# Minibinder variants against a Pseudomonadota cupin

The starting design is a 75-residue minibinder that meets a cupin from Pseudomonadota with its helix, two of its strands and neighbouring residues. All structures and binding outcomes here are computed, and none has been tested experimentally.

Target: MKLNYSGDVPSQTVNSEWYSGQVWTTALAESEAPQRLHVVLATFAPGARTAWHTHPYGQILIATSGSGRVQLAGEPAKTLNPGDSVTIAAGERHWHGAGPDQVFTHISIQGARPDGTMADWFDLVTDEVYAQAARETHS

Starting design: SKLSKTGKYKLRIYSDVYRAGKSEPVFVDLPVDYDKEKIAENIQEAYDLFRNEPKKRFKGEKISYLPSFEIIPAD

On the binder's helix, Ile43 rests against target Trp24, Ala45 and Val103, and Gln44 hydrogen-bonds to that tryptophan. Binder Ile63 and Tyr65 form backbone hydrogen bonds with target Gly7 and Ser6, while binder Phe69 covers target Thr43 and Val103. Each variant is compared with the parent sequence, the best design up to that point.

## 1. Tyr34Asn/Tyr65Gln

Tyr34Asn/Tyr65Gln is predicted to hurt binding severely, leaving no reliable model of the complex. In the parent, Tyr34 hydrogen-bonds to target Asp101, and Tyr65 lies against target Gly7. Both replacements trade a broad ring for a smaller amide, which may remove needed surface, but their effects cannot be separated.

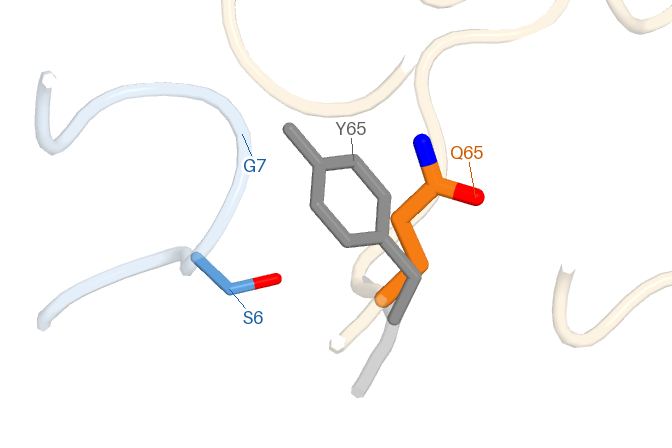
Tyr65Gln beside target Ser6 and Gly7, with the old side chain gray, the new one orange and target residues blue. In every panel, a dashed line is a polar contact in that particular model; the discussion ignores those that don't recur across predictions.

## 2. Tyr34Arg/Lys62Phe

If Tyr34Arg/Lys62Phe is made, binding is likely to be far poorer. No dependable pose emerges. The parent's Lys62 touches target Tyr5 and forms a salt bridge with target Asp8, which phenylalanine cannot do. Arginine at 34 could in principle pair with target Asp101, but the combination shows no sign of benefit.

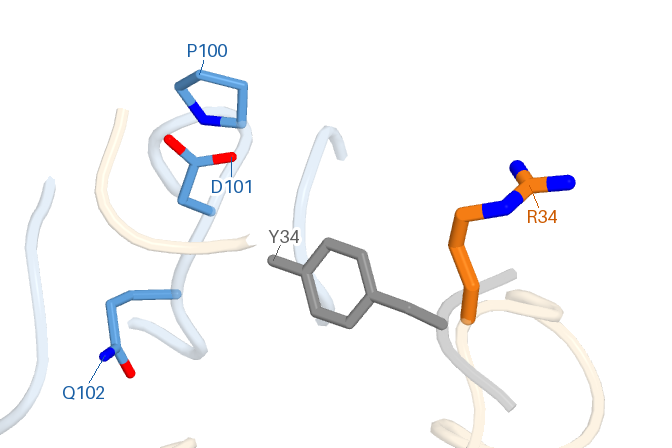
Tyr34Arg near target Pro100, Asp101 and Gln102.

## 3. Ala40Leu/Lys55Gln

When introduced into this binder, Ala40Leu/Lys55Gln greatly impairs predicted binding, and the binder cannot be placed with confidence. In the parent, Ala40 sits against target Gln22, whereas Lys55 only grazes target Gly7. The closer contact makes position 40 the likelier cause, perhaps because leucine does not fit there.

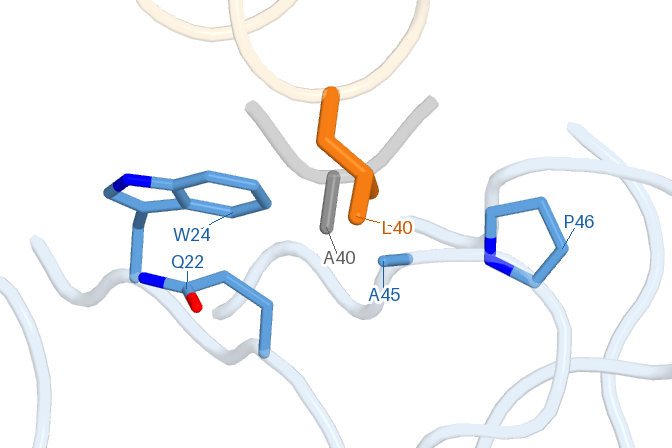
Ala40Leu with target Gln22, Trp24, Ala45 and Pro46.

## 4. Tyr47Leu/Ile63Tyr

In the Tyr47Leu/Ile63Tyr variant, predicted recognition of the target improves over the parent. Tyr47 lay against target Ser11, but leucine meets target Trp24, a natural partner for a nonpolar side chain. Tyr63 keeps the backbone pairing and packing with target Gly7, whose lack of a side chain leaves room for a ring. Binder Phe69 also reaches target Thr105. Either mutation could be responsible, and both are carried forward.

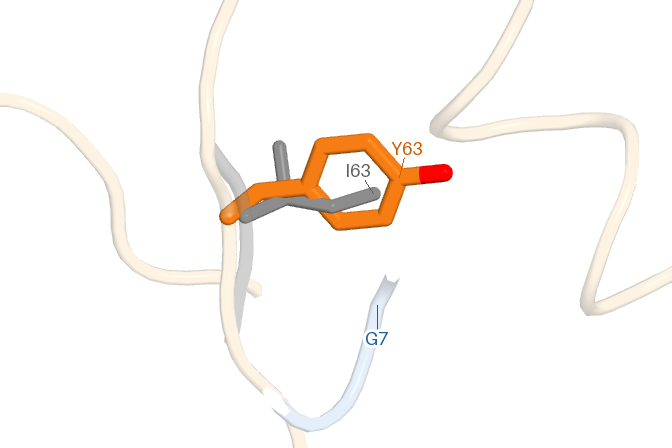
Ile63Tyr next to target Gly7.

## 5. Ser1Arg/Tyr63Leu/Ser68Tyr/Ile71Asn

Compared with the parent, the binder carrying Ser1Arg/Tyr63Leu/Ser68Tyr/Ile71Asn shows a loss of predicted affinity. Leu63 keeps the backbone bond to target Gly7 but no longer packs there. Asn71 exchanges isoleucine's contacts with target Gln102 for a hydrogen bond to the target's Asp101 backbone. Arg1 finds no stable partner, and binder Lys2 and Leu3 release Asp101. New contact between Tyr68 and target Ser65 apparently does not compensate.

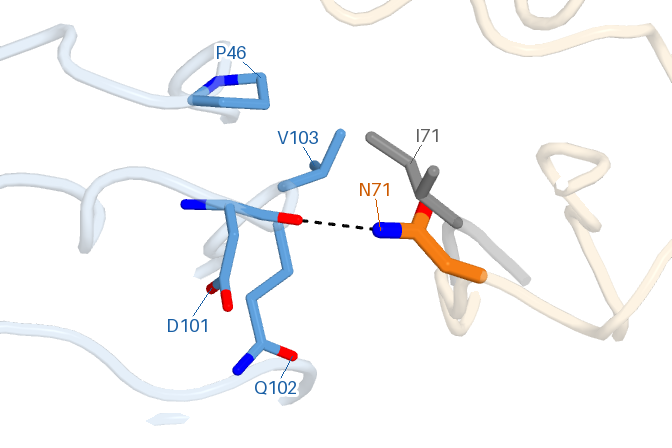
Ile71Asn among target Pro46, Asp101, Gln102 and Val103.

## 6. Ser1Leu/Phe50Met/Glu53Tyr/Pro73Asp

Ser1Leu/Phe50Met/Glu53Tyr/Pro73Asp is predicted to help binding. The mutated residues' contacts hardly explain why: Leu1 only brushes target Asp101 and Gln102, and the others make no lasting contact. The effect may be indirect, since binder Lys62 now packs against target Asp8 and binder Tyr63 gains a hydrogen bond to the target's Gly7 backbone, although binder Phe69 leaves target Thr105. This variant becomes the parent sequence.

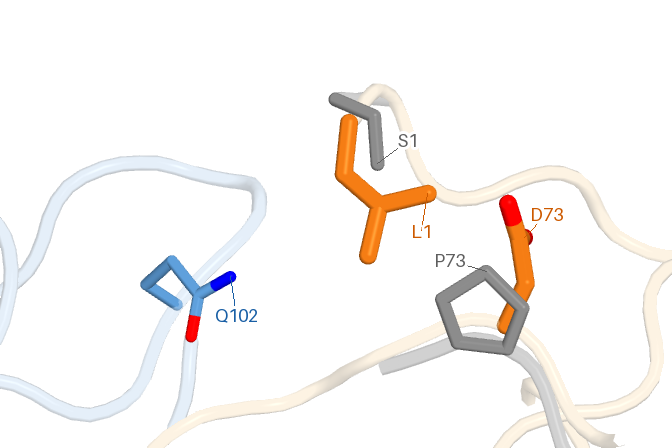
Ser1Leu and Pro73Asp, shown with target Gln102.

## 7. Pro31Ser/Ile39Ala/Arg51His/Arg57Leu

With Pro31Ser/Ile39Ala/Arg51His/Arg57Leu, binding is likely to be poorer. Shortening Ile39 removes its contact with target Pro46, and binder Ile71 loses its backbone bond to target Gln102. His51 keeps arginine's contact with target Pro10, extends to Gly7 and Val9, and hydrogen-bonds to the Gly7 backbone. Positions 31 and 57 stay off the target. With contacts both gained and lost, the cause is unclear.

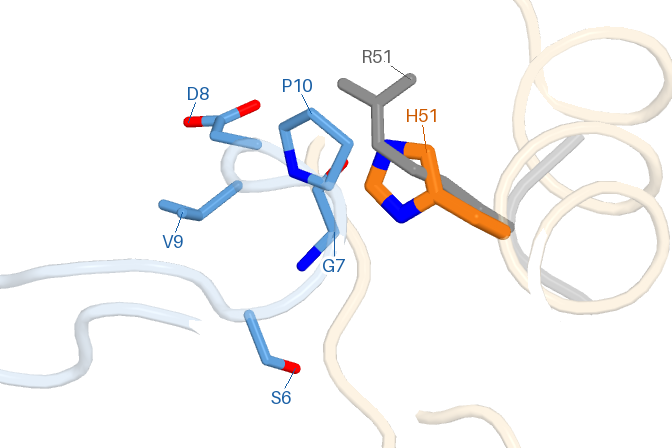
Arg51His along the target stretch from Ser6 to Pro10.

## 8. Leu1Ser/Lys2Leu/Tyr9Leu/Arg51Tyr

Introducing Leu1Ser/Lys2Leu/Tyr9Leu/Arg51Tyr has little effect on predicted binding, so the parent stays. Tyr51 lies against target Val9 as well as Pro10, and Leu9, like the tyrosine before it, makes no steady contact. Positions 1 and 2 lose their faint contact with target Asp101, and binder Leu3 loses its backbone bond to it. Gains elsewhere, including a bond from binder Ser64 to the target's Ser6 backbone, may offset this.

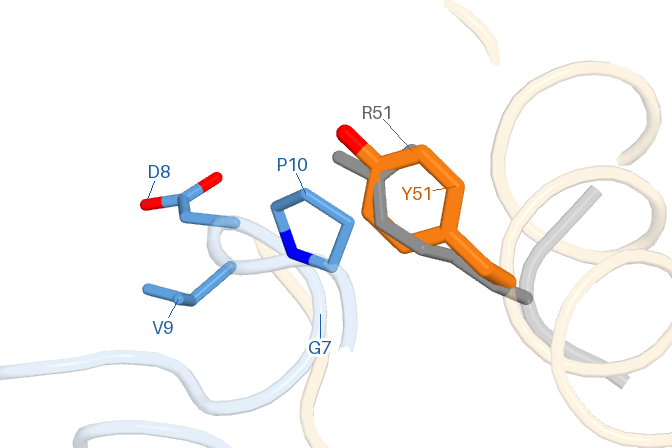
Arg51Tyr beside target Gly7, Asp8, Val9 and Pro10.

## 9. Ser23Asp/Ile39Ser/Pro54Leu

In the Ser23Asp/Ile39Ser/Pro54Leu variant, modelled recognition is better than in the parent. Ser39 only skims target Ala45 and Pro46, where isoleucine packed on Pro46, and positions 23 and 54 make no steady contact. Replacing a helical proline might let the binder settle differently. Binder Ala20 now meets target Tyr5, Ser64 bonds to the target's Ser6 backbone, and Phe69 regains target Thr105, while Ile71 loosens from target Gln102 and Tyr63 loses its extra bond to target Gly7. All three mutations are carried forward.

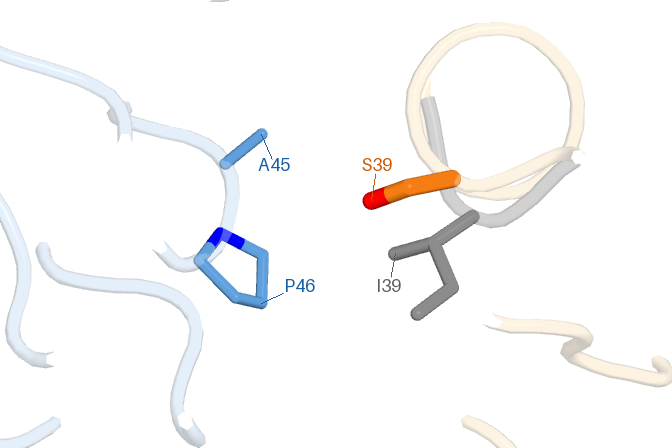
Ile39Ser next to target Ala45 and Pro46.

## 10. Leu47Ala/Phe69Gly/Ile71Val

Relative to the parent, Leu47Ala/Phe69Gly/Ile71Val brings a large loss of predicted affinity, with no trustworthy pose. Every mutation removes nonpolar bulk. Leu47 covered target Trp24, and Phe69 spanned target Thr43, Val103 and Thr105, while Ile71 was only lightly engaged. Stripping both main patches probably explains the loss, and glycine may also destabilize the binder's strand.

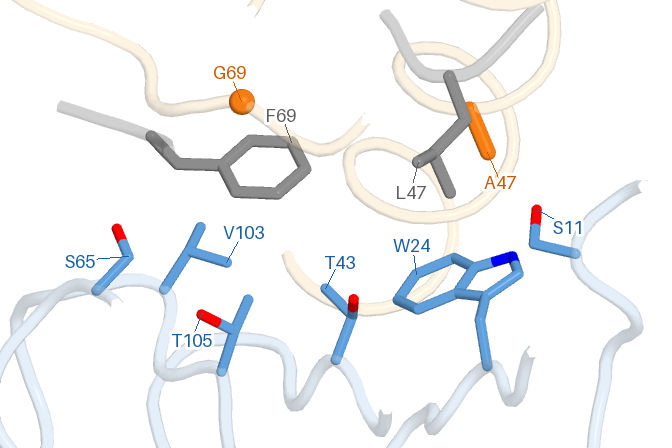
Phe69Gly and Leu47Ala laid onto the parent's pose, with target Trp24, Thr43, Val103 and Thr105.

## 11. Leu1Phe/Arg51Asn

Leu1Phe/Arg51Asn is expected to leave binding about the same, and the parent is kept. Phe1 brushes target Asp101 just as leucine did. The shorter Asn51 no longer reaches target Pro10, which suggests that this contact contributes little.

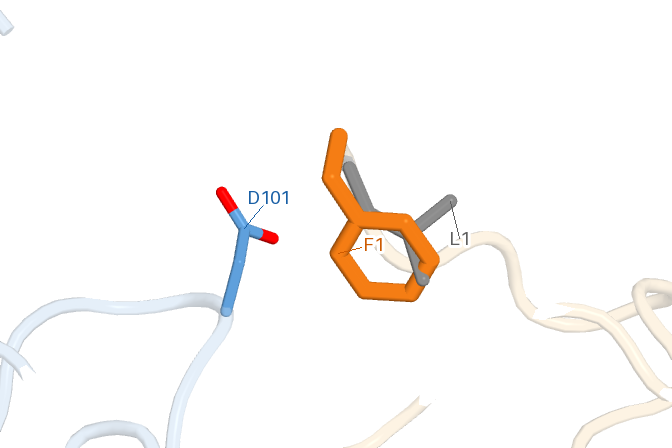
Leu1Phe near target Asp101.

## 12. Leu1Phe/Tyr34Phe/Ala40Trp

If Leu1Phe/Tyr34Phe/Ala40Trp is made, binding is likely to be much poorer. Despite its size, Trp40 only grazes target Gln22, Trp24 and Ala45. Tyr34, which in this parent merely skims target Pro46, loses that touch as phenylalanine. Phe1 moves onto Pro46, while binder Leu3 loses its hold on target Pro46 and Asp101. Since Leu1Phe was tolerated in variant 11, the other mutations are the stronger suspects.

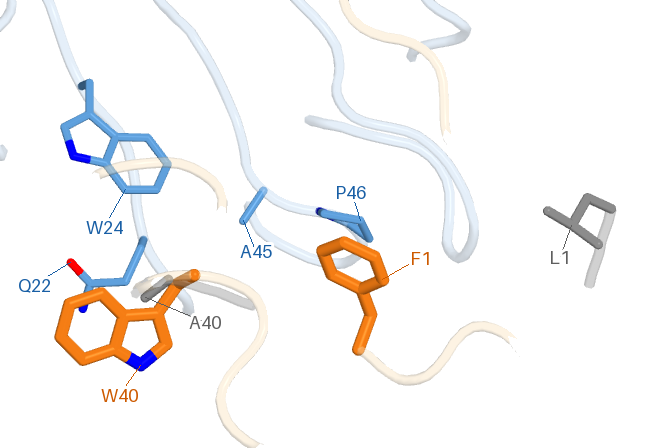
Ala40Trp and Leu1Phe with target Gln22, Trp24, Ala45 and Pro46.

## 13. Lys2Ile/Ala40Ser

When introduced together, Lys2Ile/Ala40Ser sharply impairs predicted binding. Ser40 keeps alanine's contact with target Gln22 and adds Trp24, so the contacts there offer no obvious explanation. Ile2 gives up lysine's packing on target Asp101, along with a charge suited to that acid, and binder Leu3 detaches from target Pro46 and Asp101. Release of the binder's N-terminus is a plausible cause.

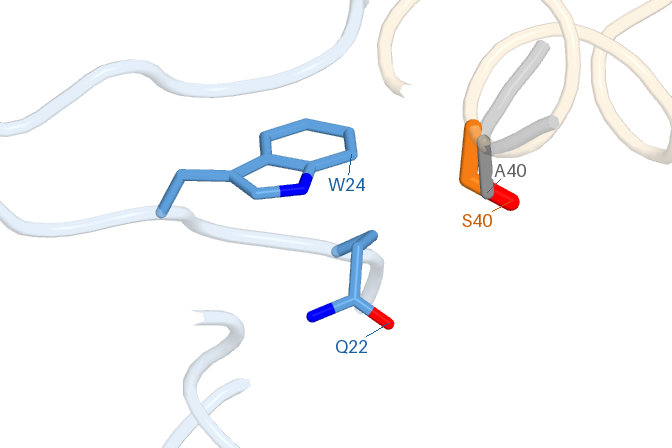
Ala40Ser against target Gln22 and Trp24.

## 14. Leu1Ser/Ser39Leu/Arg51Tyr/Tyr63Lys

In the Leu1Ser/Ser39Leu/Arg51Tyr/Tyr63Lys variant, predicted recognition is far poorer than in the parent. Lys63 keeps the contacts with target Gly7 and adds a salt bridge to target Asp8. Leu39 packs on target Pro46, and Tyr51 spreads over target Asp8, Val9 and Pro10. However, Ser1 leaves the target, and binder Leu3 again loses Pro46 and Asp101, which may outweigh those gains. Leu1Ser and Arg51Tyr were tolerated in variant 8, pointing tentatively to positions 39 and 63.

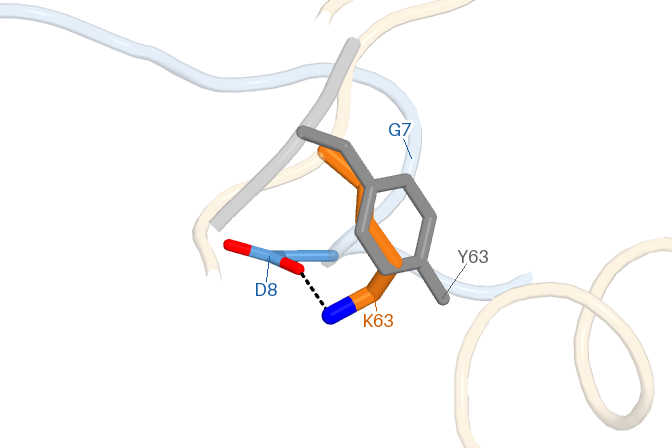
Tyr63Lys beside target Gly7 and Asp8.

## 15. Ala20Lys/Ser39Phe/Tyr63Leu/Ser68Lys

Compared with the parent, the binder carrying Ala20Lys/Ser39Phe/Tyr63Leu/Ser68Lys shows a steep drop in predicted affinity and has no credible pose. Large side chains replace small ones facing target Tyr5 (position 20), Ala45 and Pro46 (position 39), and Thr64 and Ser65 (position 68). The ring over target Gly7 is also removed. Crowding is possible, but no single mutation can be blamed.

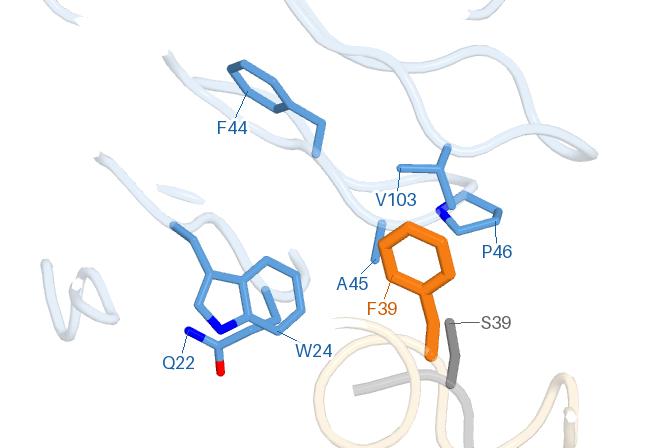
Ser39Phe laid onto the parent's pose, with target Gln22, Trp24, Phe44, Ala45, Pro46 and Val103.

## 16. Leu11Phe/Ile43Tyr

Leu11Phe/Ile43Tyr is predicted to hurt binding badly. Tyr43 keeps target Ala45 and Val103 but trades Trp24 for Pro46, while binder Leu3 comes away from Pro46 and Asp101. Phe11 loses leucine's slight contact with target Val103. The tyrosine may be too long for the space that isoleucine fills, displacing Leu3.

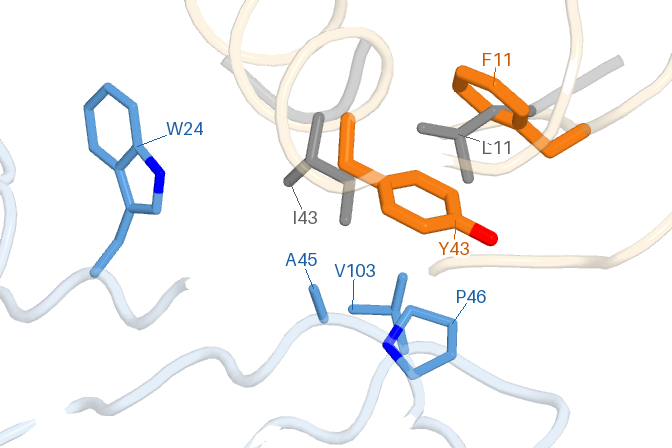
Ile43Tyr and Leu11Phe with target Trp24, Ala45, Pro46 and Val103.

## The best design

Variant 9 is the best overall, combining its own mutations with those of variants 4 and 6. Its predicted binding is far better than that of the starting design, and its interface is modelled with confidence.

Final design: LKLSKTGKYKLRIYSDVYRAGKDEPVFVDLPVDYDKEKSAENIQEALDLMRNYLKKRFKGEKYSYLPSFEIIDAD

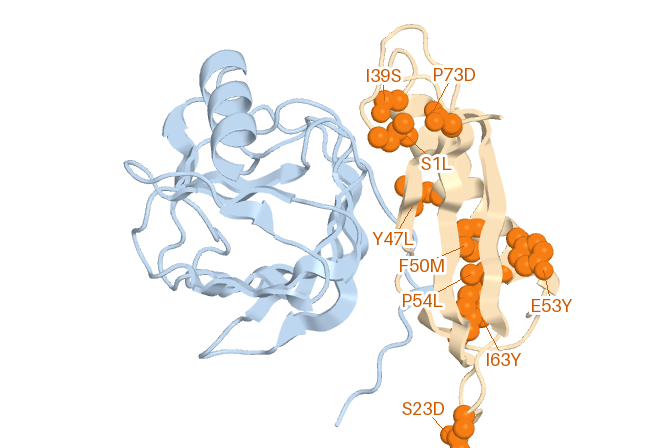
The final complex, with the target pale blue, the binder pale orange and side chains that differ from the start as orange spheres.

## What this target wants

The predictions favor medium-sized aliphatic side chains, Ile43 and Leu47, against target Trp24, with a hydrogen bond from Gln44. They also favor an aromatic Phe69 across target Thr43, Val103 and Thr105, with Leu66 on target Leu41. Along the target's Tyr5 to Asp8, the preferred binder offers backbone hydrogen bonds, tyrosines at 63 and 65, and a positive Lys62 for the aspartate.

At the binder's N-terminus, Lys2 and Leu3 hold target Asp101, and Leu3 also covers target Pro46. Every variant seen to lose Leu3's packing has poorer predicted binding, whereas losing its hydrogen bond is tolerated in variant 8. Binder positions 1 and 51 accept varied side chains.

The predictions argue against adding bulk at binder positions 39 and 43, shrinking 47 and 69, or replacing Tyr34, Ala40 or Tyr63. These preferences are inferred from combined mutations, so each remains tentative. Extra contacts alone are a poor guide, because a new salt bridge or broader packing can accompany weaker predicted binding when another part of the interface lets go.